The starting design was an antibody Fv directed against a GntR family transcriptional regulator from Clostridium, possibly a single domain of it. All structures and effects reported here were computed, not measured.

Target sequence: MIKIIFDSETPIYLQLKNEIIKAIARGELEDGESLPSIRDLSVDIGVNLHTINKAYNLLKDEGYLIIDRRKGAIVNIKKNSKEEFIKSIDEDIEVFVSSCICKGVSKNEINKIISDKYDFIKK

Starting design: VH: QVQLVQSGAEVKKPGASVKVSCKASGYSFSRLLINWMRQAPGQGLEWMGWILTKDRKTTYADKFQGRVTFTLDTSISTAYMELSRLRSDDTAVYYCARLIYDSRTGDSTEIWGQGTLVTVSS VL: DVVMTQSPLSLPVTLGQPASISCRSSQSPSKFFINSAPHWYLQKPGQSPQLLIYEVSNRVSGVPDRFSGSGSGTDFTLKISRVEAEDVGVYYCMQLRAILRTFGQGTKLEIK

Predicted structure:
Amino acid sequence: MIKIIFDSETPIYLQLKNEIIKAIARGELEDGESLPSIRDLSVDIGVNLHTINKAYNLLKDEGYLIIDRRKGAIVNIKKNSKEEFIKSIDEDIEVFVSSCICKGVSKNEINKIISDKYDFIKK
Amino acid sequence: QVQLVQSGAEVKKPGASVKVSCKASGYSFSRLLINWMRQAPGQGLEWMGWILTKDRKTTYADKFQGRVTFTLDTSISTAYMELSRLRSDDTAVYYCARLIYDSRTGDSTEIWGQGTLVTVSS
Amino acid sequence: DVVMTQSPLSLPVTLGQPASISCRSSQSPSKFFINSAPHWYLQKPGQSPQLLIYEVSNRVSGVPDRFSGSGSGTDFTLKISRVEAEDVGVYYCMQLRAILRTFGQGTKLEIK
């Protein structure tokens, strides 16, 4: 299930993208499952079509869904995307680790936090 | 302490306008979704619309479209609701409110102003 | 348009006894967006409304655990396991649809 916070500092398209990724990871959205149409979503949450479309296109480009002309947006985890993904986040991970070091978060502390997140999300 | 403090009670004649203020204190005014509701004497709650303080985007309930206007004065962290062409059935207590969501815990709460009585009488 | 229908509209209750308030929506909340799931409010005499339960069943911090919410589809319920004097007031359900707020008519809870 997806929650949108309209007065968040995070843009709505990014919230929608992030919430869909989390829902897939939790198993609430399964591979092959249809997402609501861009128009239906626009009506349901009261945001313009461009915002929804931007989120769906990012999800498509990042390998989380495909756009079918008849069926709309369908959850589809791109095969063989693991190594491409790991490479794409290398700089972000370096910055994250650097921030942990600056703030005095030990390697053991951050490893436990990450492990706990995997346990919480993965069924 | 997070508060929404509203302006005082008003008495108006039919055909006039009223402008109710709602001042946010204790927090930044930059990213709030302010909802407006009213409650006629002895009646239930009625939603009038909302305004985003970030970009002044508004949505008005159909019943009030064309008569209500929401505005902001960001320099004093205040939202305003103006209702024009007042009728006797606009007599009500008017409320501003905002939902607060804590993304870390998933907890929600909602803060309401104390209400502003507007009486429309001939 | 969403219509929220509460029952009963008047609820006299003996102190210490349970109370139950029903709310029926004319349109089921979106299953995809939890935001549209109904909320419950209490307006105590002479006060502004206060949020008690958000998204069907979640208590706002500080709300006593004698309050509980449940429901699915179009039917939602607020329960008070043991009514106390401070629980007197008018209870409203509310549903969001496209960020539009629709309130029920209210249920006036009184100690008899």

Numbering is sequential along each chain. Binder residues carry H: (heavy) or L: (light), and target residues have no prefix.

CDR-L1 lay along the target's N-terminal loop, hydrogen-bonding to the backbone of I2 and I4, while L:F32 and L:F33 reached hydrophobic residues including L16, I20 and L41. CDR-L3 met F6 and the helical residue D44. The heavy chain contacted the stretch from K3 to E9, and salt bridges joined H:R98 to D7, L:E55 to K3 and L:R97 to D44. Each variant was made from, and compared with, the best design so far, called the parent.

## Variant 1, L:I99M

In CDR-L3, L:I99 rested against F6. With L:I99M, the binder was expected to bind far more tightly, and this variant became the parent. Methionine kept the F6 contact, while L:S30 gained packing with D44 and L:N35 lost packing with I4. A flexible, unbranched side chain may have fitted better against the ring.

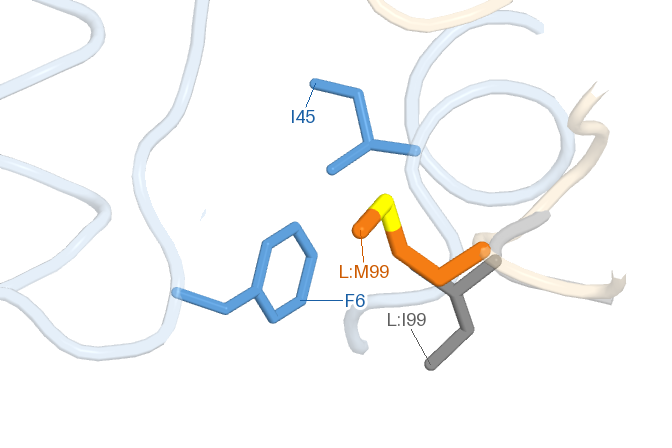
L:I99M beside F6 and I45, with the old side chain in gray, the new one in orange and target residues in blue. Each close-up shows one of several predicted models, with close polar atoms joined by dashes; the text goes by what most predictions agree on, which may be fewer bonds.

## Variant 2, L:S30N

L:S30 in CDR-L1 lay against D44. All told, the L:S30N variant was predicted to bind more weakly and was set aside. Asparagine kept the contact and added a hydrogen bond to D44, which perhaps did not repay the cost of accommodating a larger side chain.

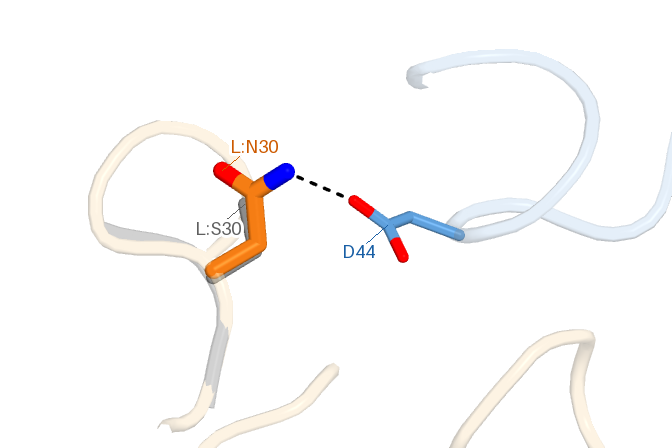
L:S30N next to target residue D44.

## Variant 3, L:F32Y

L:F32 in CDR-L1 contacted M1, I2, I20, L29, L35, P36 and L41. In the model, L:F32Y looked like a worse binder than the parent. Tyrosine retained the backbone hydrogen bond to I2 but packed only against M1 and P36, and H:L33 lost D7. The hydrophobic patch probably disfavored burial of the added hydroxyl.

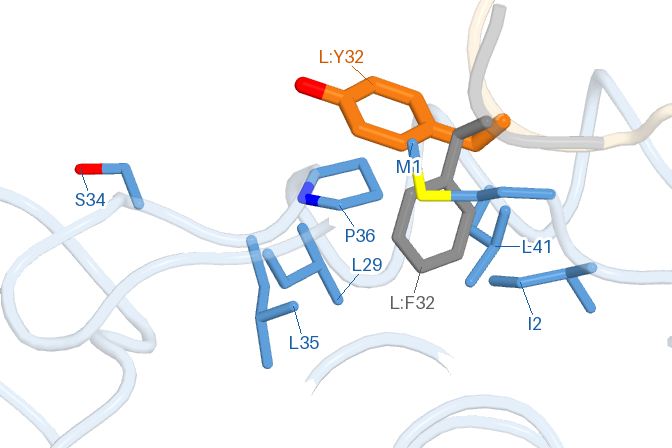
L:F32Y with M1, I2, L29, L35, P36 and L41.

## Variant 4, H:L33N

H:L33 in CDR-H1 touched D7. The predicted consequence of H:L33N for complex formation was a loss. Asparagine still touched D7, and both H:W50 and L:F33 gained contact with F6, so the contacts did not explain the decline.

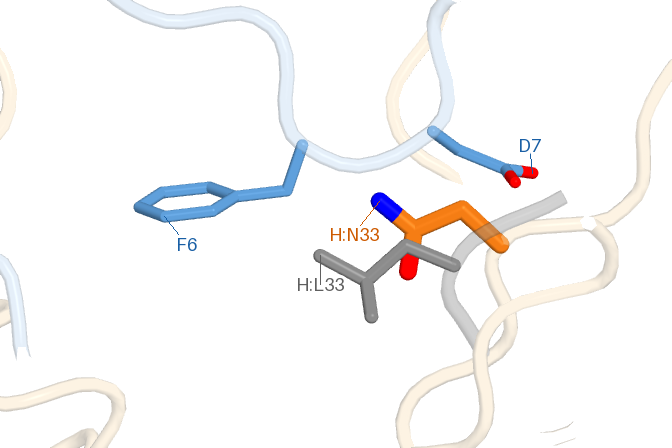
H:L33N near F6 and D7.

## Variant 5, L:A98F

L:A98 in CDR-L3 shared a backbone hydrogen bond with D44. After L:A98F, the modelled interface was plausibly less stable. The ring lay against V43 and D44, but the hydrogen bond disappeared, as did the L:S30 contact with D44, although L:N35 regained packing with I4. The added bulk may have pushed the loop away from the helix.

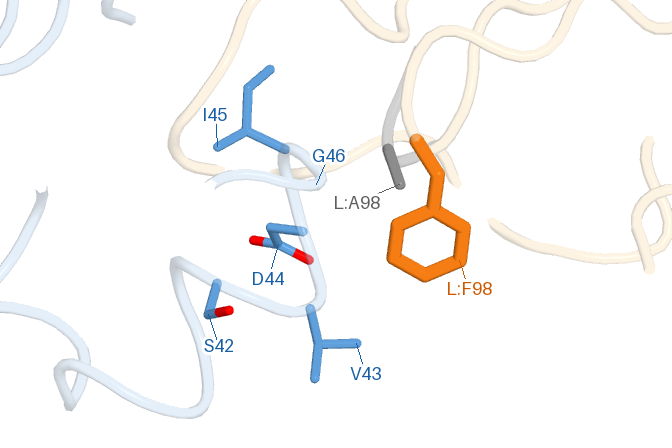
L:A98F alongside the target segment from S42 to G46.

## Variant 6, L:F32V

L:F32V put a small, branched residue in place of the ring that spanned the patch around I20, P36 and L41. Predicted binding dropped sharply. Valine kept only the backbone bond to I2, and L:S30 and L:F33 both lost D44. Hydrophobicity was apparently insufficient without the reach of the ring.

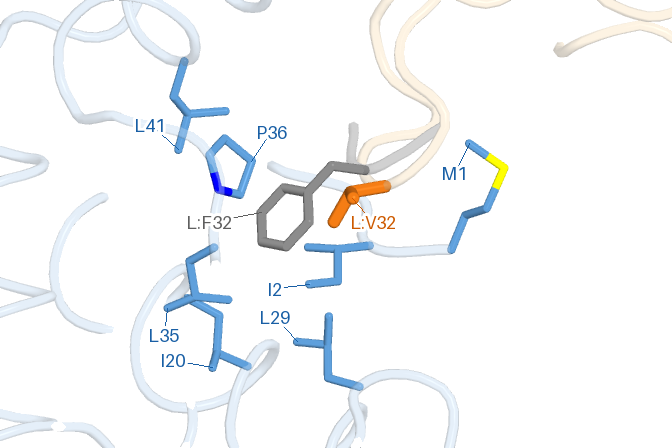
L:F32V with M1, I2, I20, L29, L35, P36 and L41.

## Variant 7, L:N35E

L:N35 in CDR-L1 touched K3 and hydrogen-bonded to the I4 backbone. With L:N35E, the binder was expected to bind less tightly. Glutamate kept both interactions and added packing with I4, but an H:R31 salt bridge to E9 and the L:F33 contact with D44 were lost. A charged group may have suited this site against the backbone less well than a neutral amide.

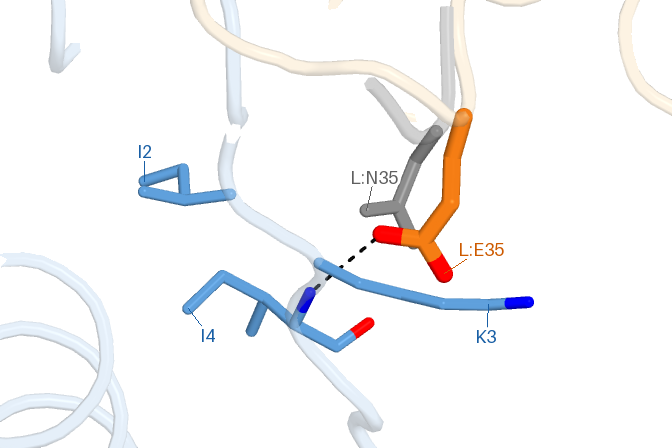
L:N35E beside I2, K3 and I4.

## Variant 8, L:N35W

L:N35W placed a large aromatic residue where asparagine had met K3 and I4. Overall, the variant was predicted to bind far more weakly. No reliable arrangement of the complex emerged, so its contacts could not be assigned. Crowding against the target's loop was one possible cause.

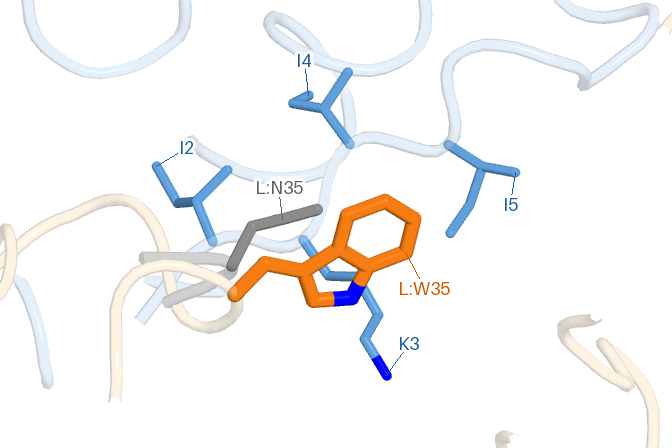
L:N35W with target residues I2 to I5.

## Variant 9, L:M99F

L:M99, carried forward from variant 1, packed against F6. The L:M99F variant looked like a poorer binder than the parent in the prediction. Phenylalanine also met F6, as H:W50 now did, but L:S30 lost D44. A rigid ring probably adapted to the site less well than methionine.

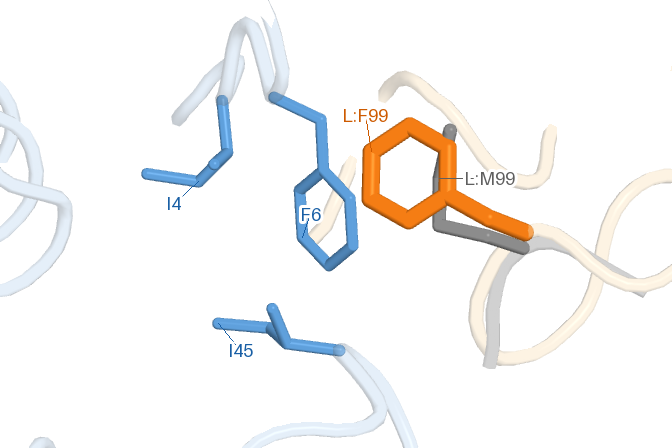
L:M99F among I4, F6 and I45.

## Variant 10, L:N35L

L:N35L exchanged the amide beside K3 and I4 for a nonpolar group of similar size. The computed effect on complex formation was a large loss. Leucine touched K3 but made no hydrogen bond to I4, and L:F33 lost D44. This suggested that the position needed polarity as well as fit.

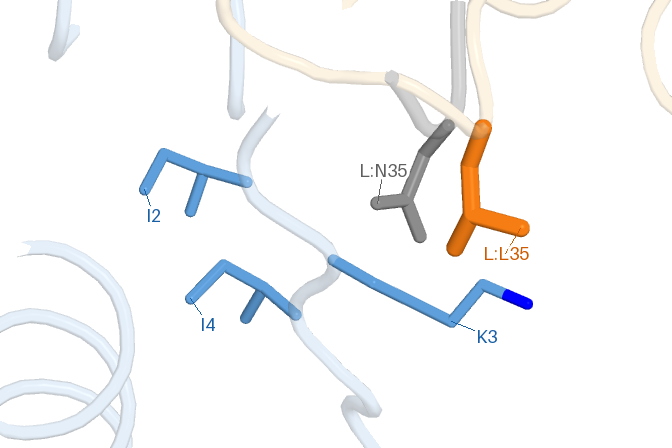
L:N35L next to I2, K3 and I4.

## Variant 11, L:S30F

L:S30F replaced the small serine lying against D44 with an aromatic residue. The resulting interface was predicted to be less stable. Phenylalanine left D44 and only grazed M1. Together with the asparagine result, this pointed to a preference for a small side chain.

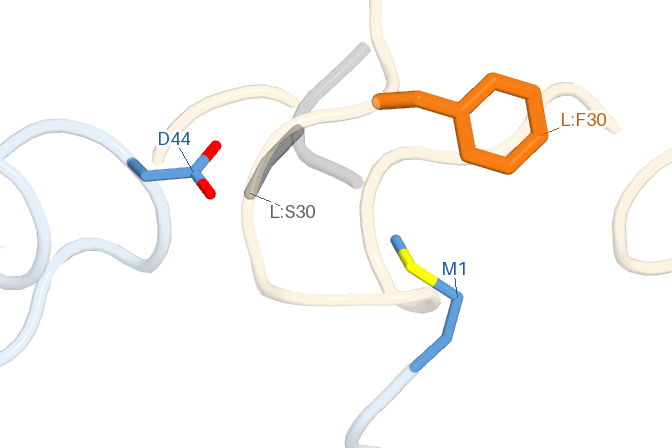
L:S30F with M1 and D44.

## Variant 12, L:R97A

L:R97 in CDR-L3 formed a salt bridge with D44. On the change L:R97A, binding rose according to the model, and this variant became the parent. Alanine scarcely reached D44, and H:L33 lost D7, so the contacts did not account for the gain. Conceivably, ordering and desolvating the arginine had cost more than its salt bridge returned.

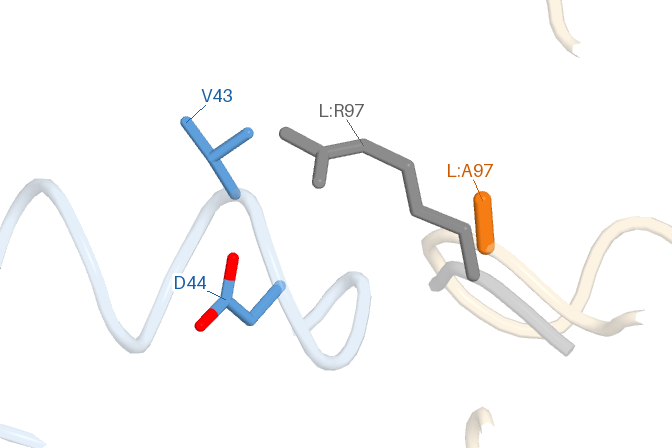
L:R97A near V43 and D44.

## Variant 13, H:Y101F

H:Y101 in CDR-H3 lay against K3 and I5. With H:Y101F, the binder was expected to bind far less tightly. Phenylalanine kept both contacts. Elsewhere, L:S30 lost D44 and L:N35 lost I45, while H:S108 bonded to K3 and L:F32 gained L29 and L35. These mixed shifts gave no clear explanation, though the hydroxyl's polarity may have mattered.

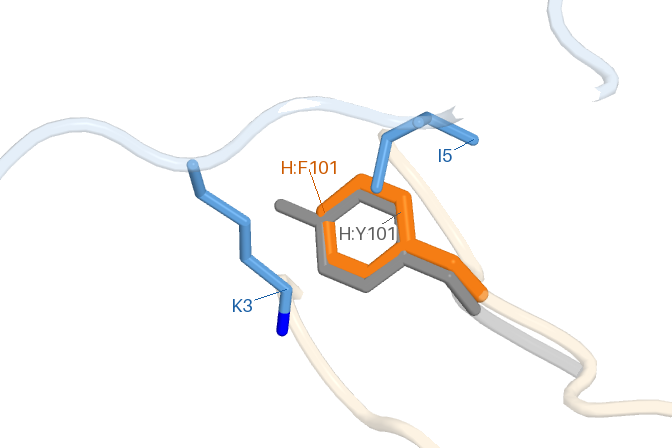
H:Y101F beside K3 and I5.

## Variant 14, L:F32W

In this parent, L:F32 contacted I2, I20, P36 and L41. On balance, the L:F32W variant was computed to bind much more weakly. Tryptophan kept the backbone bond to I2 but packed against M1, L29 and P36, while L:F33 lost I2, L16 and L41. The larger ring seemed to fit poorly and to unseat its neighbor.

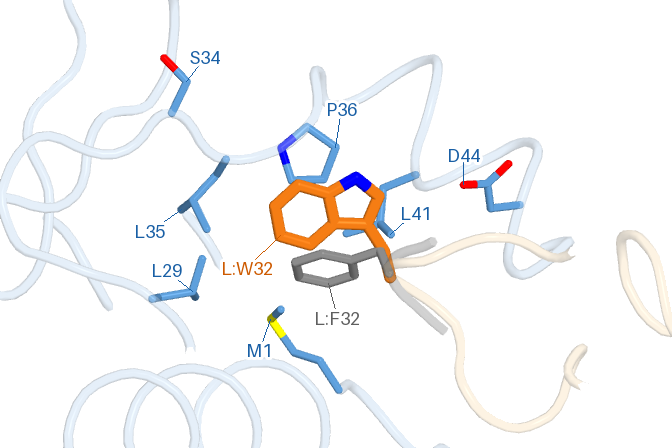
L:F32W with M1, L29, L35, P36 and L41.

## Variant 15, H:Y101S

H:Y101S removed the ring that touched K3 and I5. The modelled variant looked like neither a better nor a worse binder than the parent, which was retained. Serine kept I5, while K3 gained hydrogen bonds with H:S108 and the H:G106 backbone and packing with L:E55. These may have offset the missing ring, and serine, unlike phenylalanine, kept the position polar.

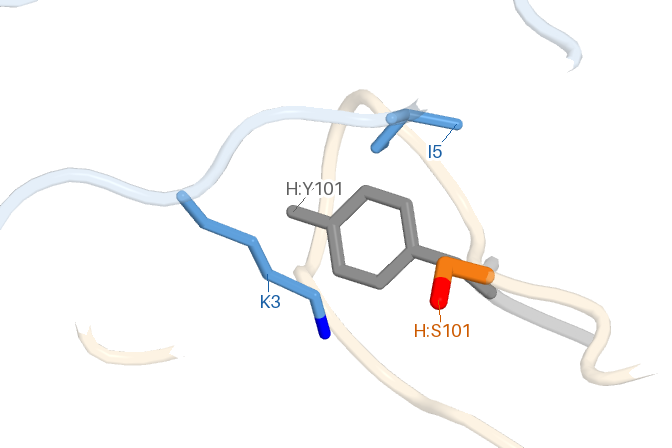
H:Y101S next to K3 and I5.

## Variant 16, L:S36T

L:S36 in CDR-L1 made only glancing contact with D44. For complex formation, L:S36T brought a predicted gain, and the change was carried forward. Threonine touched D44 just as lightly, leaving the gain unexplained by contacts. Its branched side chain might have steadied the loop.

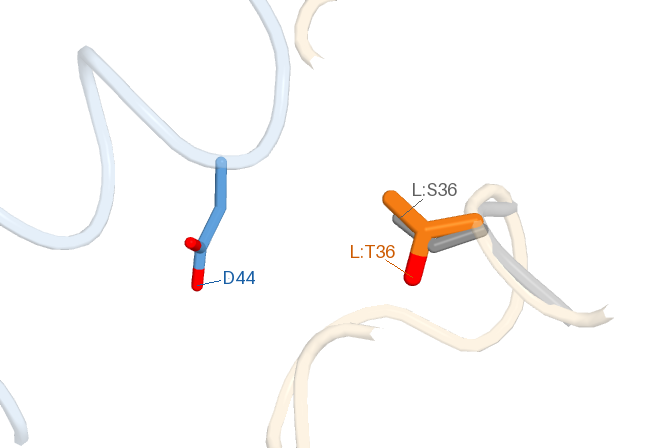
L:S36T near D44.

## Variant 17, L:N35E

L:N35E was made again, now in a parent where asparagine touched K3 and I45 and bonded to the I4 backbone. The modelled interface was plausibly far less stable. Glutamate kept all these interactions and L:F32 gained M1, so the contacts did not reveal the cause. Partial burial of a charge could have underlain both glutamate results.

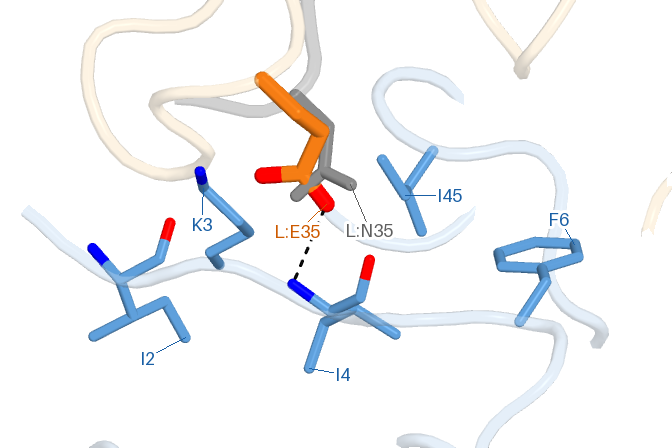
L:N35E with I2, K3, I4, F6 and I45.

## Final design and target preferences

The best design was variant 16, which combined L:I99M, L:R97A and L:S36T. It was predicted to bind far better than the starting design, and its interface was modelled with confidence.

Final design: VH: QVQLVQSGAEVKKPGASVKVSCKASGYSFSRLLINWMRQAPGQGLEWMGWILTKDRKTTYADKFQGRVTFTLDTSISTAYMELSRLRSDDTAVYYCARLIYDSRTGDSTEIWGQGTLVTVSS VL: DVVMTQSPLSLPVTLGQPASISCRSSQSPSKFFINTAPHWYLQKPGQSPQLLIYEVSNRVSGVPDRFSGSGSGTDFTLKISRVEAEDVGVYYCMQLAAMLRTFGQGTKLEIK

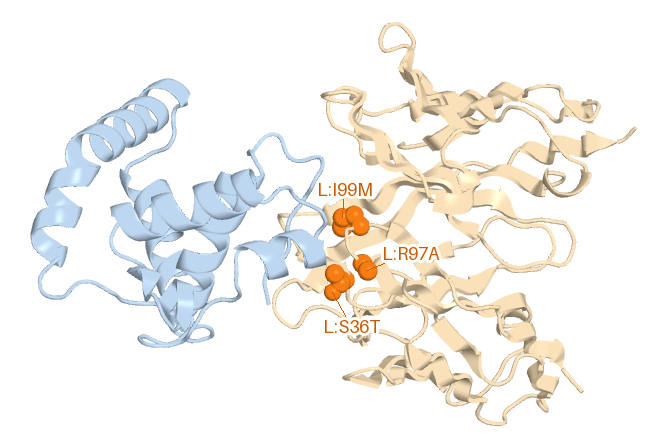
The final complex, with the target in pale blue, the binder in pale orange and the side chains changed by L:S36T, L:R97A and L:I99M as orange spheres.

Much of the predicted interface was carried by CDR-L1. The backbones of L:F32 and L:I34 paired with I2, while L:F32 and L:F33 covered the hydrophobic surface formed by I2, I4, L16, I20, P36, L41 and I45. The predictions favored phenylalanine at L:32 over smaller, larger or more polar replacements, and a compact, neutral, hydrogen-bonding asparagine at L:35 over glutamate, leucine or tryptophan.

Around D44, they favored small residues: serine at L:30, threonine at L:36 and alanine at L:97 and L:98. Against F6, flexible methionine at L:99 was preferred to branched or aromatic alternatives. In the heavy chain, leucine was preferred to asparagine at H:33, and H:101 accepted tyrosine or serine but fared poorly with phenylalanine. The salt bridges from H:R98 to D7 and L:E55 to K3 persisted but were never varied. Overall, the predictions argued against adding bulk near D44, reshaping the ring at L:32, placing charge or a hydrophobic group at L:35, or assuming that an extra hydrogen bond or salt bridge must help.